The target was the peptidase S9 prolyl oligopeptidase catalytic domain-containing protein.

Target sequence: MRKERIKINIRTEVLHSILYLPELQDPKNENKISYPLVIRINGMPGKSPEEDEQRFARYFTKKSLAYFIYDHQGVRESTGIFSYWDAQSNMEKVIDELVHHPEINSTRIGLLGESFGGAMAFCSAVRDCRIRCLAVRSPVFDTEIIPKNPLFKFFIRALTRNKEMRFPDVDIKEAYAEQTKQFNPDKLAHRLVKPFYLVAGNRDVLFPEHGFHQLFNKVSSEDKKIEIIDGANHNFTDETHFNMMREKIITFFNSNLQS

Starting nanobody binder, numbered sequentially rather than by an antibody scheme: EVQLVESGGGVVQPGGSLRLSCAASGFTSPVYLSYWYRQAAGIERELIASIDSDGDIFYVDSVKGRFTISRDNSENTMYLQMNSLRAEDTGLYYCARVEMDENPFGIFYSYWGQGTLVTVSS

Folding the sequences together gives this model.
Amino acid sequence: MRKERIKINIRTEVLHSILYLPELQDPKNENKISYPLVIRINGMPGKSPEEDEQRFARYFTKKSLAYFIYDHQGVRESTGIFSYWDAQSNMEKVIDELVHHPEINSTRIGLLGESFGGAMAFCSAVRDCRIRCLAVRSPVFDTEIIPKNPLFKFFIRALTRNKEMRFPDVDIKEAYAEQTKQFNPDKLAHRLVKPFYLVAGNRDVLFPEHGFHQLFNKVSSEDKKIEIIDGANHNFTDETHFNMMREKIITFFNSNLQS
Amino acid sequence: EVQLVESGGGVVQPGGSLRLSCAASGFTSPVYLSYWYRQAAGIERELIASIDSDGDIFYVDSVKGRFTISRDNSENTMYLQMNSLRAEDTGLYYCARVEMDENPFGIFYSYWGQGTLVTVSS
Repeated sequence: MRKERIKINIRTEVLHSILYLPELQDPKNENKISYPLVIRINGMPGKSPEEDEQRFARYFTKKSLAYFIYDHQGVRESTGIFSYWDAQSNMEKVIDELVHHPEINSTRIGLLGESFGGAMAFCSAVRDCRIRCLAVRSPVFDTEIIPKNPLFKFFIRALTRNKEMRFPDVDIKEAYAEQTKQFNPDKLAHRLVKPFYLVAGNRDVLFPEHGFHQLFNKVSSEDKKIEIIDGANHNFTDETHFNMMREKIITFFNSNLQS
Repeated sequence: EVQLVESGGGVVQPGGSLRLSCAASGFTSPVYLSYWYRQAAGIERELIASIDSDGDIFYVDSVKGRFTISRDNSENTMYLQMNSLRAEDTGLYYCARVEMDENPFGIFYSYWGQGTLVTVSS
């Protein structure tokens, strides 16, 4: 597996990212090979590009899929201050940079989103014609309901204690509600017609199982699948649950990007 | 080994009171949220009350003023005092806990108990 550190410039900010590429089959072959790409959209703060190498990147590259992951603006080595608006709006620029990469097949790009990154990836897949397919794990299914969840306040407070994130000096709950108004999967689901996979657990403390089903049922895609893994929590911390989830996600992208 | 054990369920007449306990062991994180769910027959679990590591408390409207959540940090025990009980309060009551891993940041672990049955009937 090869890896390339990429700095993505967005106005005055720089995003830290890694592009993971399959190993060259014949190192003497100078013919260019372009790979399908999966872009990982983190939650908050999500996994760093380096930490994700052993969790996802190597499994994608073994299937001849390129894998890209970045820190959101205001997270770890990415510069600036975090906002939900910037986290969602920066995806267009991220895709712009990657479609010009010489080793990427720009017609075969999929998104993998988790938690809030699932909502961001979902809304991008609806709006951006460059995206071929979408998989989400434990996604935020309705941005309007989530701030009303009493557990949301706890998670935002815990995140503001996290040294890896830089939040604006504003009411974060109010900022979330305002900044996610235009990026709600629940309101956009009827417009998603691309291949879609949703995987989640029935022990998710943040998101009730019925919310995953409600989002899934509203999706207009003919090629769609939902799987609820019995006993799995929000982050799939049990190794058996995680391995099952990863295998199913890899299979989904391998089927939809390699044909 | 992380464990949550509920107790204090039983049968009570409408207008009566019960005190539920949730004994927690094996937890190490100073950043956590503890909470109660209930599940009536044929209905999804509903969150009813929570208390976090900073002492912030939440109640849903249907129990506000009747139920009180509290904890004893020295014994790692959470309580739910249920007063003015109604027939619609009948159900299986679960305690649950979410912890944030201090190292590395951003990992949340969630745990659930087996539940304790509360029956409100005349």

All structures and shifts in binding described here were computed predictions, and none was checked by experiment.

## Trial 1: D54I, V98Y and F108Y

The binder's D54, in CDR2, formed salt bridges with target R157 and R161. In CDR3, V98 lay against target F154 and V205, while F108 met target F155 and hydrogen-bonded through its backbone to N235.

The model suggested that D54I, V98Y and F108Y together lowered affinity, so the starting sequence remained the working design. The variant could not be placed reliably on the target. Lost charge pairing or crowding by the tyrosines might have been responsible.

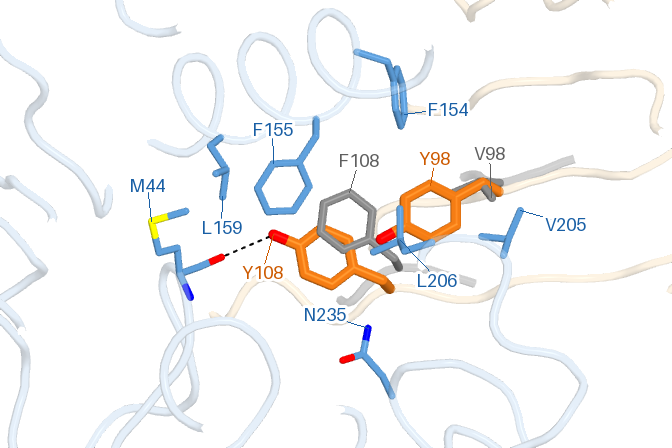
Binder changes F108Y and V98Y near target F154, F155 and V205, with old side chains gray, new ones orange and target residues blue. Dashes in these pictures mark polar contacts in a single prediction; the description keeps to bonds found in a majority of the models.

## Trial 2: Y32F and G106H

Binder Y32, in CDR1, only grazed target F154, and G106, in CDR3, was similarly marginal to target P45 and N162.

In the prediction, the Y32F and G106H variant looked neither better nor worse than the working design, and it was set aside. F32 remained peripheral, while H106 rested on target P45 and hydrogen-bonded to N162. Added contacts need not bring a net gain, perhaps because polar groups give up water to make them.

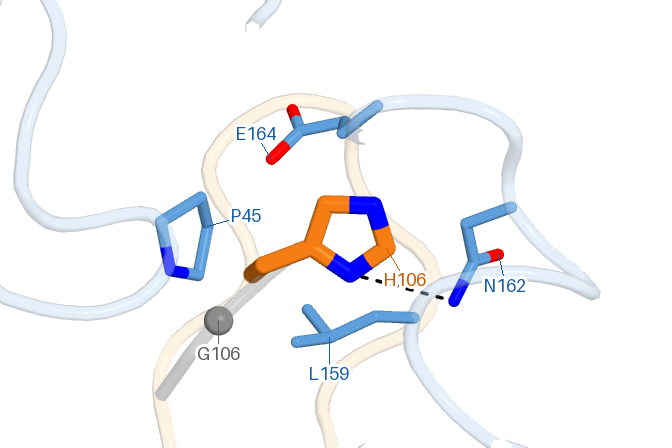
Binder change G106H beside target P45 and N162.

## Trial 3: F105Q

F105Q put a polar amide in place of a CDR3 ring that leaned on target E164.

As for binding, the variant was predicted to hold the target much as the working design did, and it was not kept. Q105 lay against target E51, with its backbone hydrogen-bonded to E164. Binder R45 and P104 also picked up contacts. The loop apparently had an alternative arrangement of similar worth.

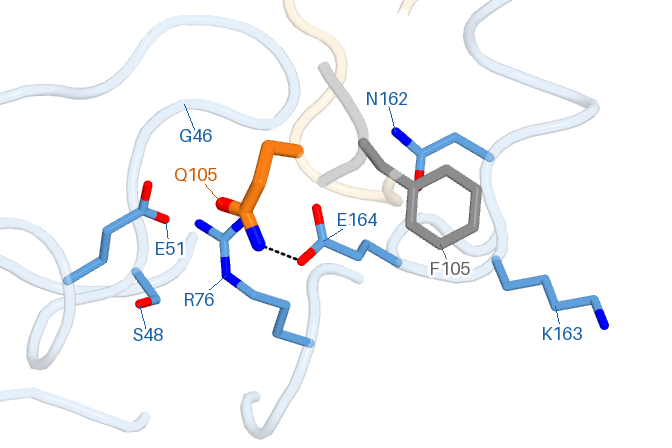
Binder change F105Q with target E51, N162 and E164.

## Trial 4: D52L and D54W

D52L and D54W made acidic CDR2 positions hydrophobic. Both aspartates had paired with target R157, and D54 also with target R161.

If these changes were made, binding would probably be compromised, so the working design stood. No dependable pose emerged. A plausible reading was that leucine and tryptophan could not replace the attraction between carboxylates and this positively charged target helix.

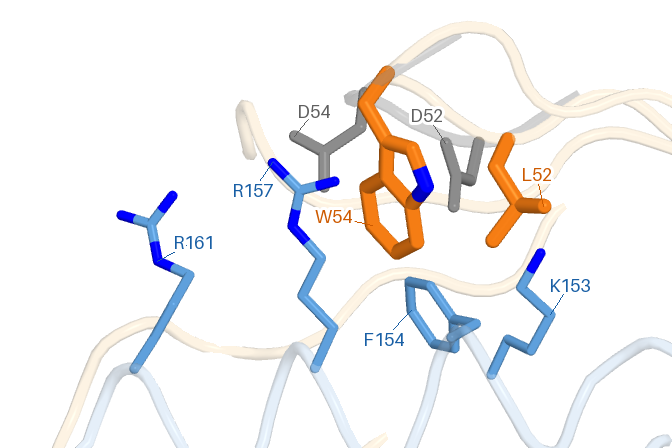
Binder changes D52L and D54W near target R157 and R161.

## Trial 5: F105Y and S110D

Both changes fell in CDR3, where F105 touched target E164 and S110 touched target V205.

In terms of predicted binding, F105Y with S110D was an improvement, and it became the working design. Y105 settled against target E51. D110 contacted target V205 and N233 and hydrogen-bonded to the backbones of V205 and H234. Carboxylates are good partners for backbone NH groups, which may have outweighed repulsion from nearby target D204, although neither change was tested alone.

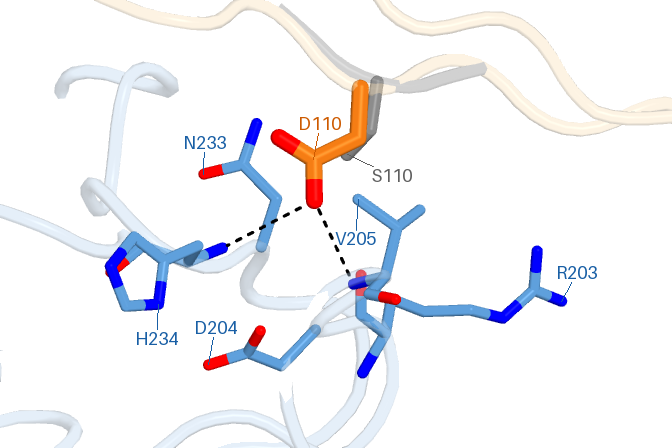
Binder change S110D among target D204, V205, N233 and H234.

## Trial 6: Y32N

Y32N removed the CDR1 ring that only brushed target F154.

The model suggested that affinity stayed about where it was, and the working design kept its tyrosine. N32 hardly reached target F154 either. Since phenylalanine had also been tolerated here, the position probably contributed little to the interface.

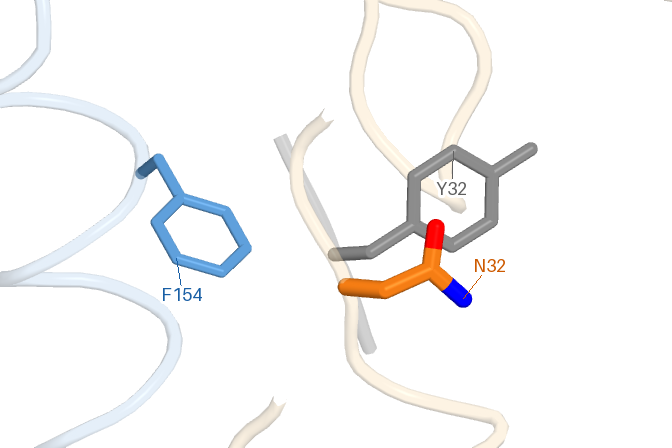
Binder change Y32N beside target F154.

## Trial 7: F108T

F108T shortened a CDR3 side chain that now sat against target F154 and F155. The old residue also made a backbone hydrogen bond to target N235.

The modelled F108T variant looked like a worse binder than the working design and was dropped. T108 merely skimmed target N233, N235 and T237. The binder shifted, its V98 losing target F155 and its Y105 losing target E51. The phenyl ring likely served as a hydrophobic anchor that a small polar residue could not supply.

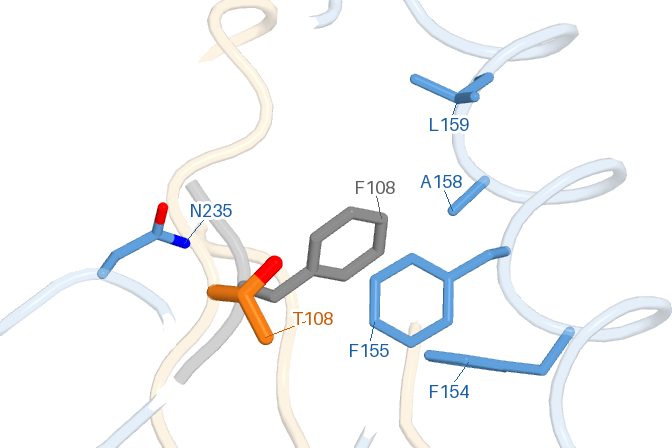
Binder change F108T with target F154, F155 and N235.

## Trial 8: F58L

F58L exchanged the CDR2 ring resting on target P150 for a branched aliphatic side chain.

With this change, the binder was expected to bind about as tightly as the working design, which retained F58. Leucine still covered target P150, suggesting that a nonpolar surface was enough here and aromaticity was optional.

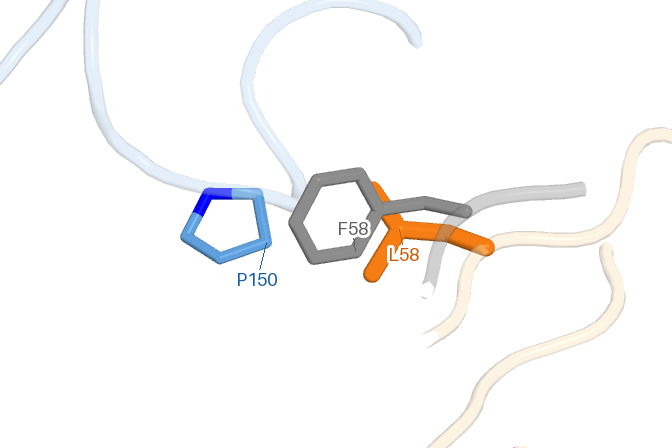
Binder change F58L next to target P150.

## Trial 9: L33A

L33A trimmed a CDR1 leucine that contacted target L151 and F154 down to a methyl group.

If L33A were made, binding would probably be improved, and the change joined the working design. A33 gave up target L151 but kept F154. Elsewhere, binder V31 gained contact with target A158, and binder A96 and V98 with target V205 and L206, respectively. Removing bulk may have let the surrounding surfaces settle closer together.

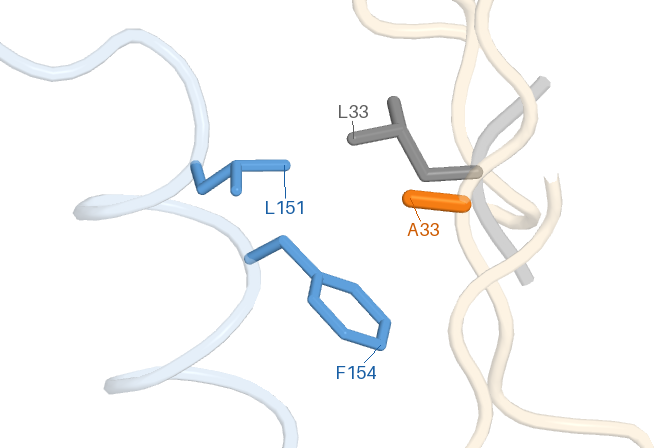
Binder change L33A beside target L151 and F154.

## Trial 10: V31I and D110T

V31I enlarged a CDR1 residue touching target F154 and A158. D110T removed the CDR3 carboxylate that hydrogen-bonded to target N233 and the backbones of V205 and H234.

In terms of computed binding, the pair was a large step backward from the working design and was discarded. There was no trustworthy pose from which to read new contacts. Loss of the aspartate's hydrogen bonds seemed a likely cause, but a cost from isoleucine could not be excluded.

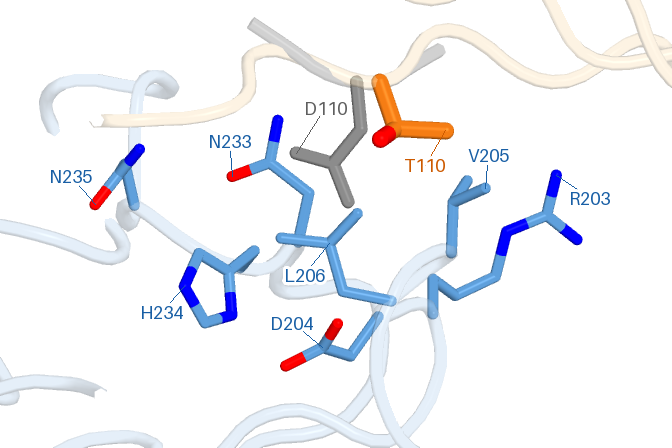
Binder change D110T, overlaid on the earlier design's pose, near target V205, N233 and H234.

## Trial 11: Y105R and F108L

In CDR3, Y105 lay against target S48 and E51, while F108 nestled among target F154, F155, A158 and L159.

The model suggested that Y105R with F108L left affinity lower than before, so neither was adopted. R105 formed a salt bridge with target E51 but approached the positive K47. L108 kept only target F155 and the backbone bond to N235, and binder I107 lost its contact with N235. Reduced hydrophobic packing fitted the earlier F108T result, though charge repulsion may have added to it.

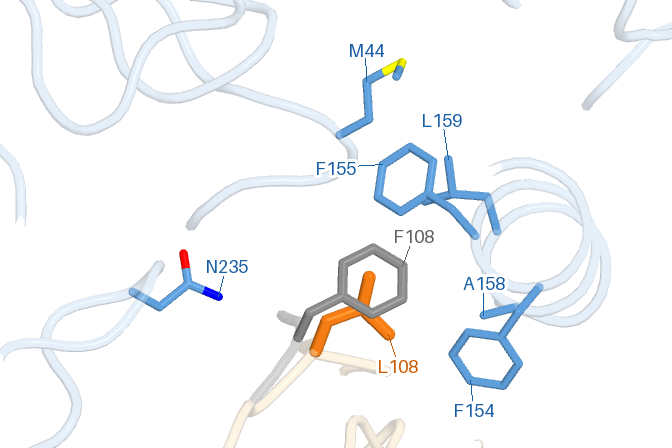
Binder change F108L among target F154, F155, A158 and L159.

## Trial 12: D54E

D54E lengthened the CDR2 acid that paired with target R157 and R161 while preserving its charge.

The D54E variant looked like neither a better nor a worse binder in the model, and the working design kept aspartate. E54 still lay along target R157 but formed a salt bridge only with R161. Negative charge seemed to matter more here than exact reach.

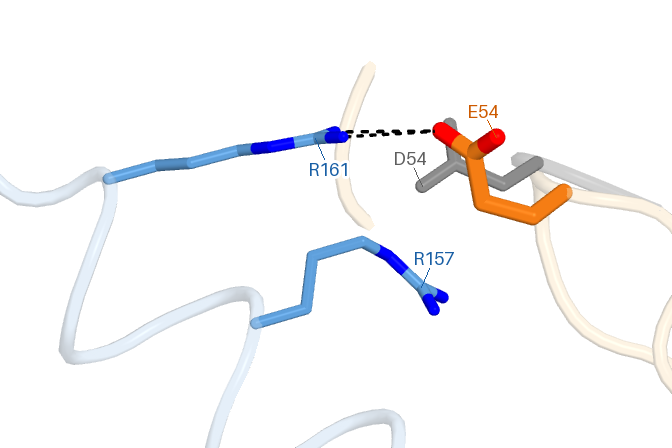
Binder change D54E with target R157 and R161.

## Trial 13: V31Y, P104G and I107D

Binder V31 contacted target F154 and A158. In CDR3, P104 rested on target E164, and I107 on target G46, K47 and N235.

With V31Y, P104G and I107D, the binder was predicted to grip the target more tightly, and all were carried into the working design. Y31 lay against target R161, G104 made a main-chain hydrogen bond to the backbone of target K163, and D107 hydrogen-bonded to the backbone of target G46. Binder N103 gained a backbone bond to target K163, and binder Y105 now met target K163 and E164.

Glycine may have freed CDR3 to follow the target loop, while aspartate offered a hydrogen-bond acceptor that isoleucine lacked. The individual contributions remained unresolved.

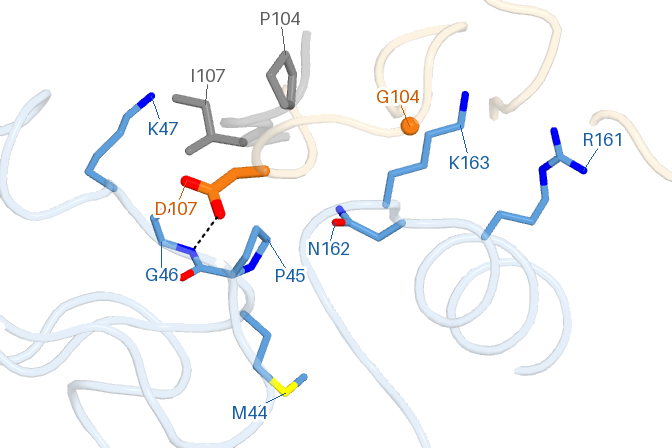
Binder changes I107D and P104G near target G46, K47 and K163.

## Trial 14: A33W, G104T and Y109Q

Binder A33 touched target F154, and binder G104 bonded to the backbone of target K163. Y109, also in CDR3, hydrogen-bonded to target K47 and leaned on T237.

If A33W, G104T and Y109Q were made, binding would probably suffer, so the working design was retained. W33 and T104 kept their predecessors' contacts, but Q109 lost target K47 and scarcely reached T237. Binder V98 parted from target L206, and binder N103 lost its bond to target K163. Renewed bulk at position 33 may have undone the closer fit seen with alanine, though either other change could have contributed.

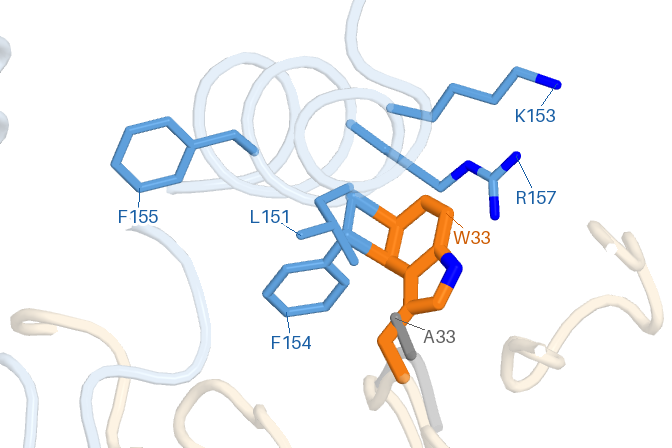
Binder change A33W near target L151 and F154.

## Trial 15: Y31E, D52V and D54S

Binder Y31 rested on target R161. In CDR2, D52 now lay against target F154, while D54 held a salt bridge with target R157.

In terms of expected binding, Y31E, D52V and D54S together were a step backward and were not kept. E31 paired with target R161 and V52 still met target F154, but S54 found no stable partner. Binder D56, D107 and Y109 also lost interactions with target K153, G46 and K47, respectively. The new salt bridge apparently could not compensate for stripping charge from CDR2.

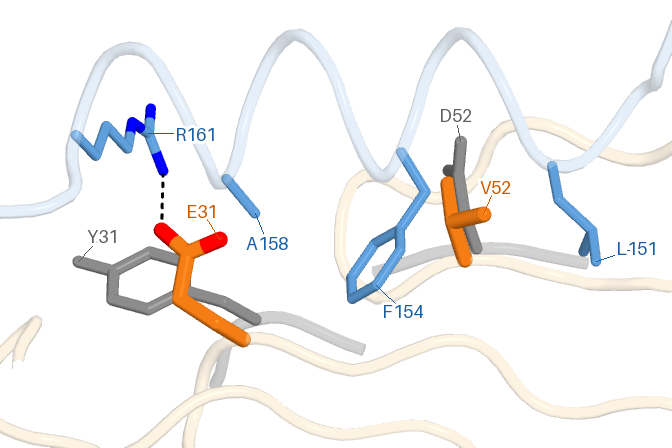
Binder changes Y31E and D52V with target F154 and R161.

## Trial 16: D52Y, G104L and F108G

Before these changes, binder D52 contacted target F154, binder G104 bonded to the backbone of target K163, and the ring of binder F108 sat on target F155.

The model suggested that D52Y, G104L and F108G reduced affinity, leaving the working design in place. Y52 met target K153 and F154 and hydrogen-bonded to the P150 backbone, while L104 added contact with target R161. G108 retained only its backbone bond to target N235. Binder Y31 and D54 lost packing against the target arginines, and binder N103 lost its bond to target K163. Removing the ring at 108 was a plausible cause, given F108T, but was not isolated here.

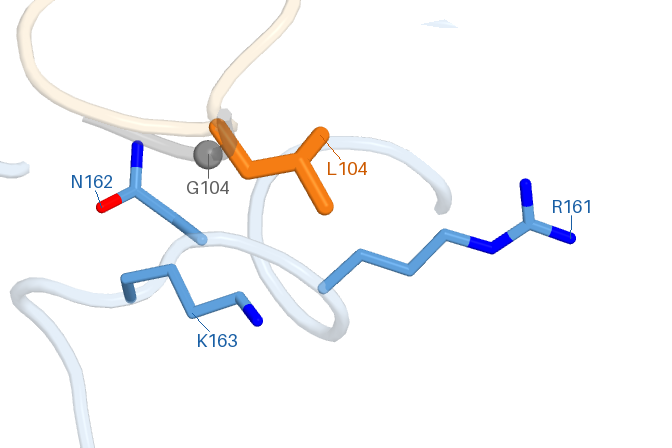
Binder change G104L beside target R161, N162 and K163.

## The resulting design

The best design came from trial 13 and carried V31Y, L33A, P104G, F105Y, I107D and S110D. It was predicted to bind far better than the starting nanobody, with a confidently modelled interface.

Final sequence: EVQLVESGGGVVQPGGSLRLSCAASGFTSPYYASYWYRQAAGIERELIASIDSDGDIFYVDSVKGRFTISRDNSENTMYLQMNSLRAEDTGLYYCARVEMDENGYGDFYDYWGQGTLVTVSS

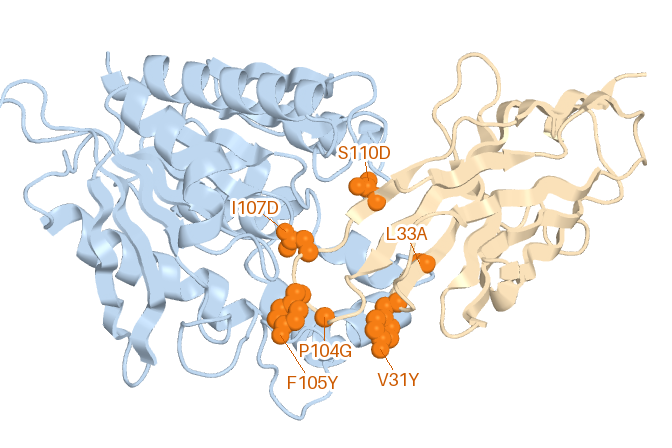
The whole final complex, with the target pale blue, the binder pale orange and side chains that differ from the start as orange spheres.

Against this target, the predictions favored a binder with phenylalanine at 108 against target F155, aspartate at 110 facing the backbones of target V205 and H234, and an acidic CDR2 opposite target K153 and R157, with either acid serving at 54. They also favored a small side chain at binder position 33. Binder Y31, G104 and D107 were favored as a group, combining packing on target R161 with hydrogen bonds to the target's loop backbones.

Binder positions 32 and 105 accepted aromatic or neutral polar residues, and 58 accepted leucine. The clearest thing to avoid was shrinking binder F108. Combinations that removed the negative charge at binder 54 or 110, or put bulk at 33 while replacing G104 and Y109, were also predicted to weaken binding.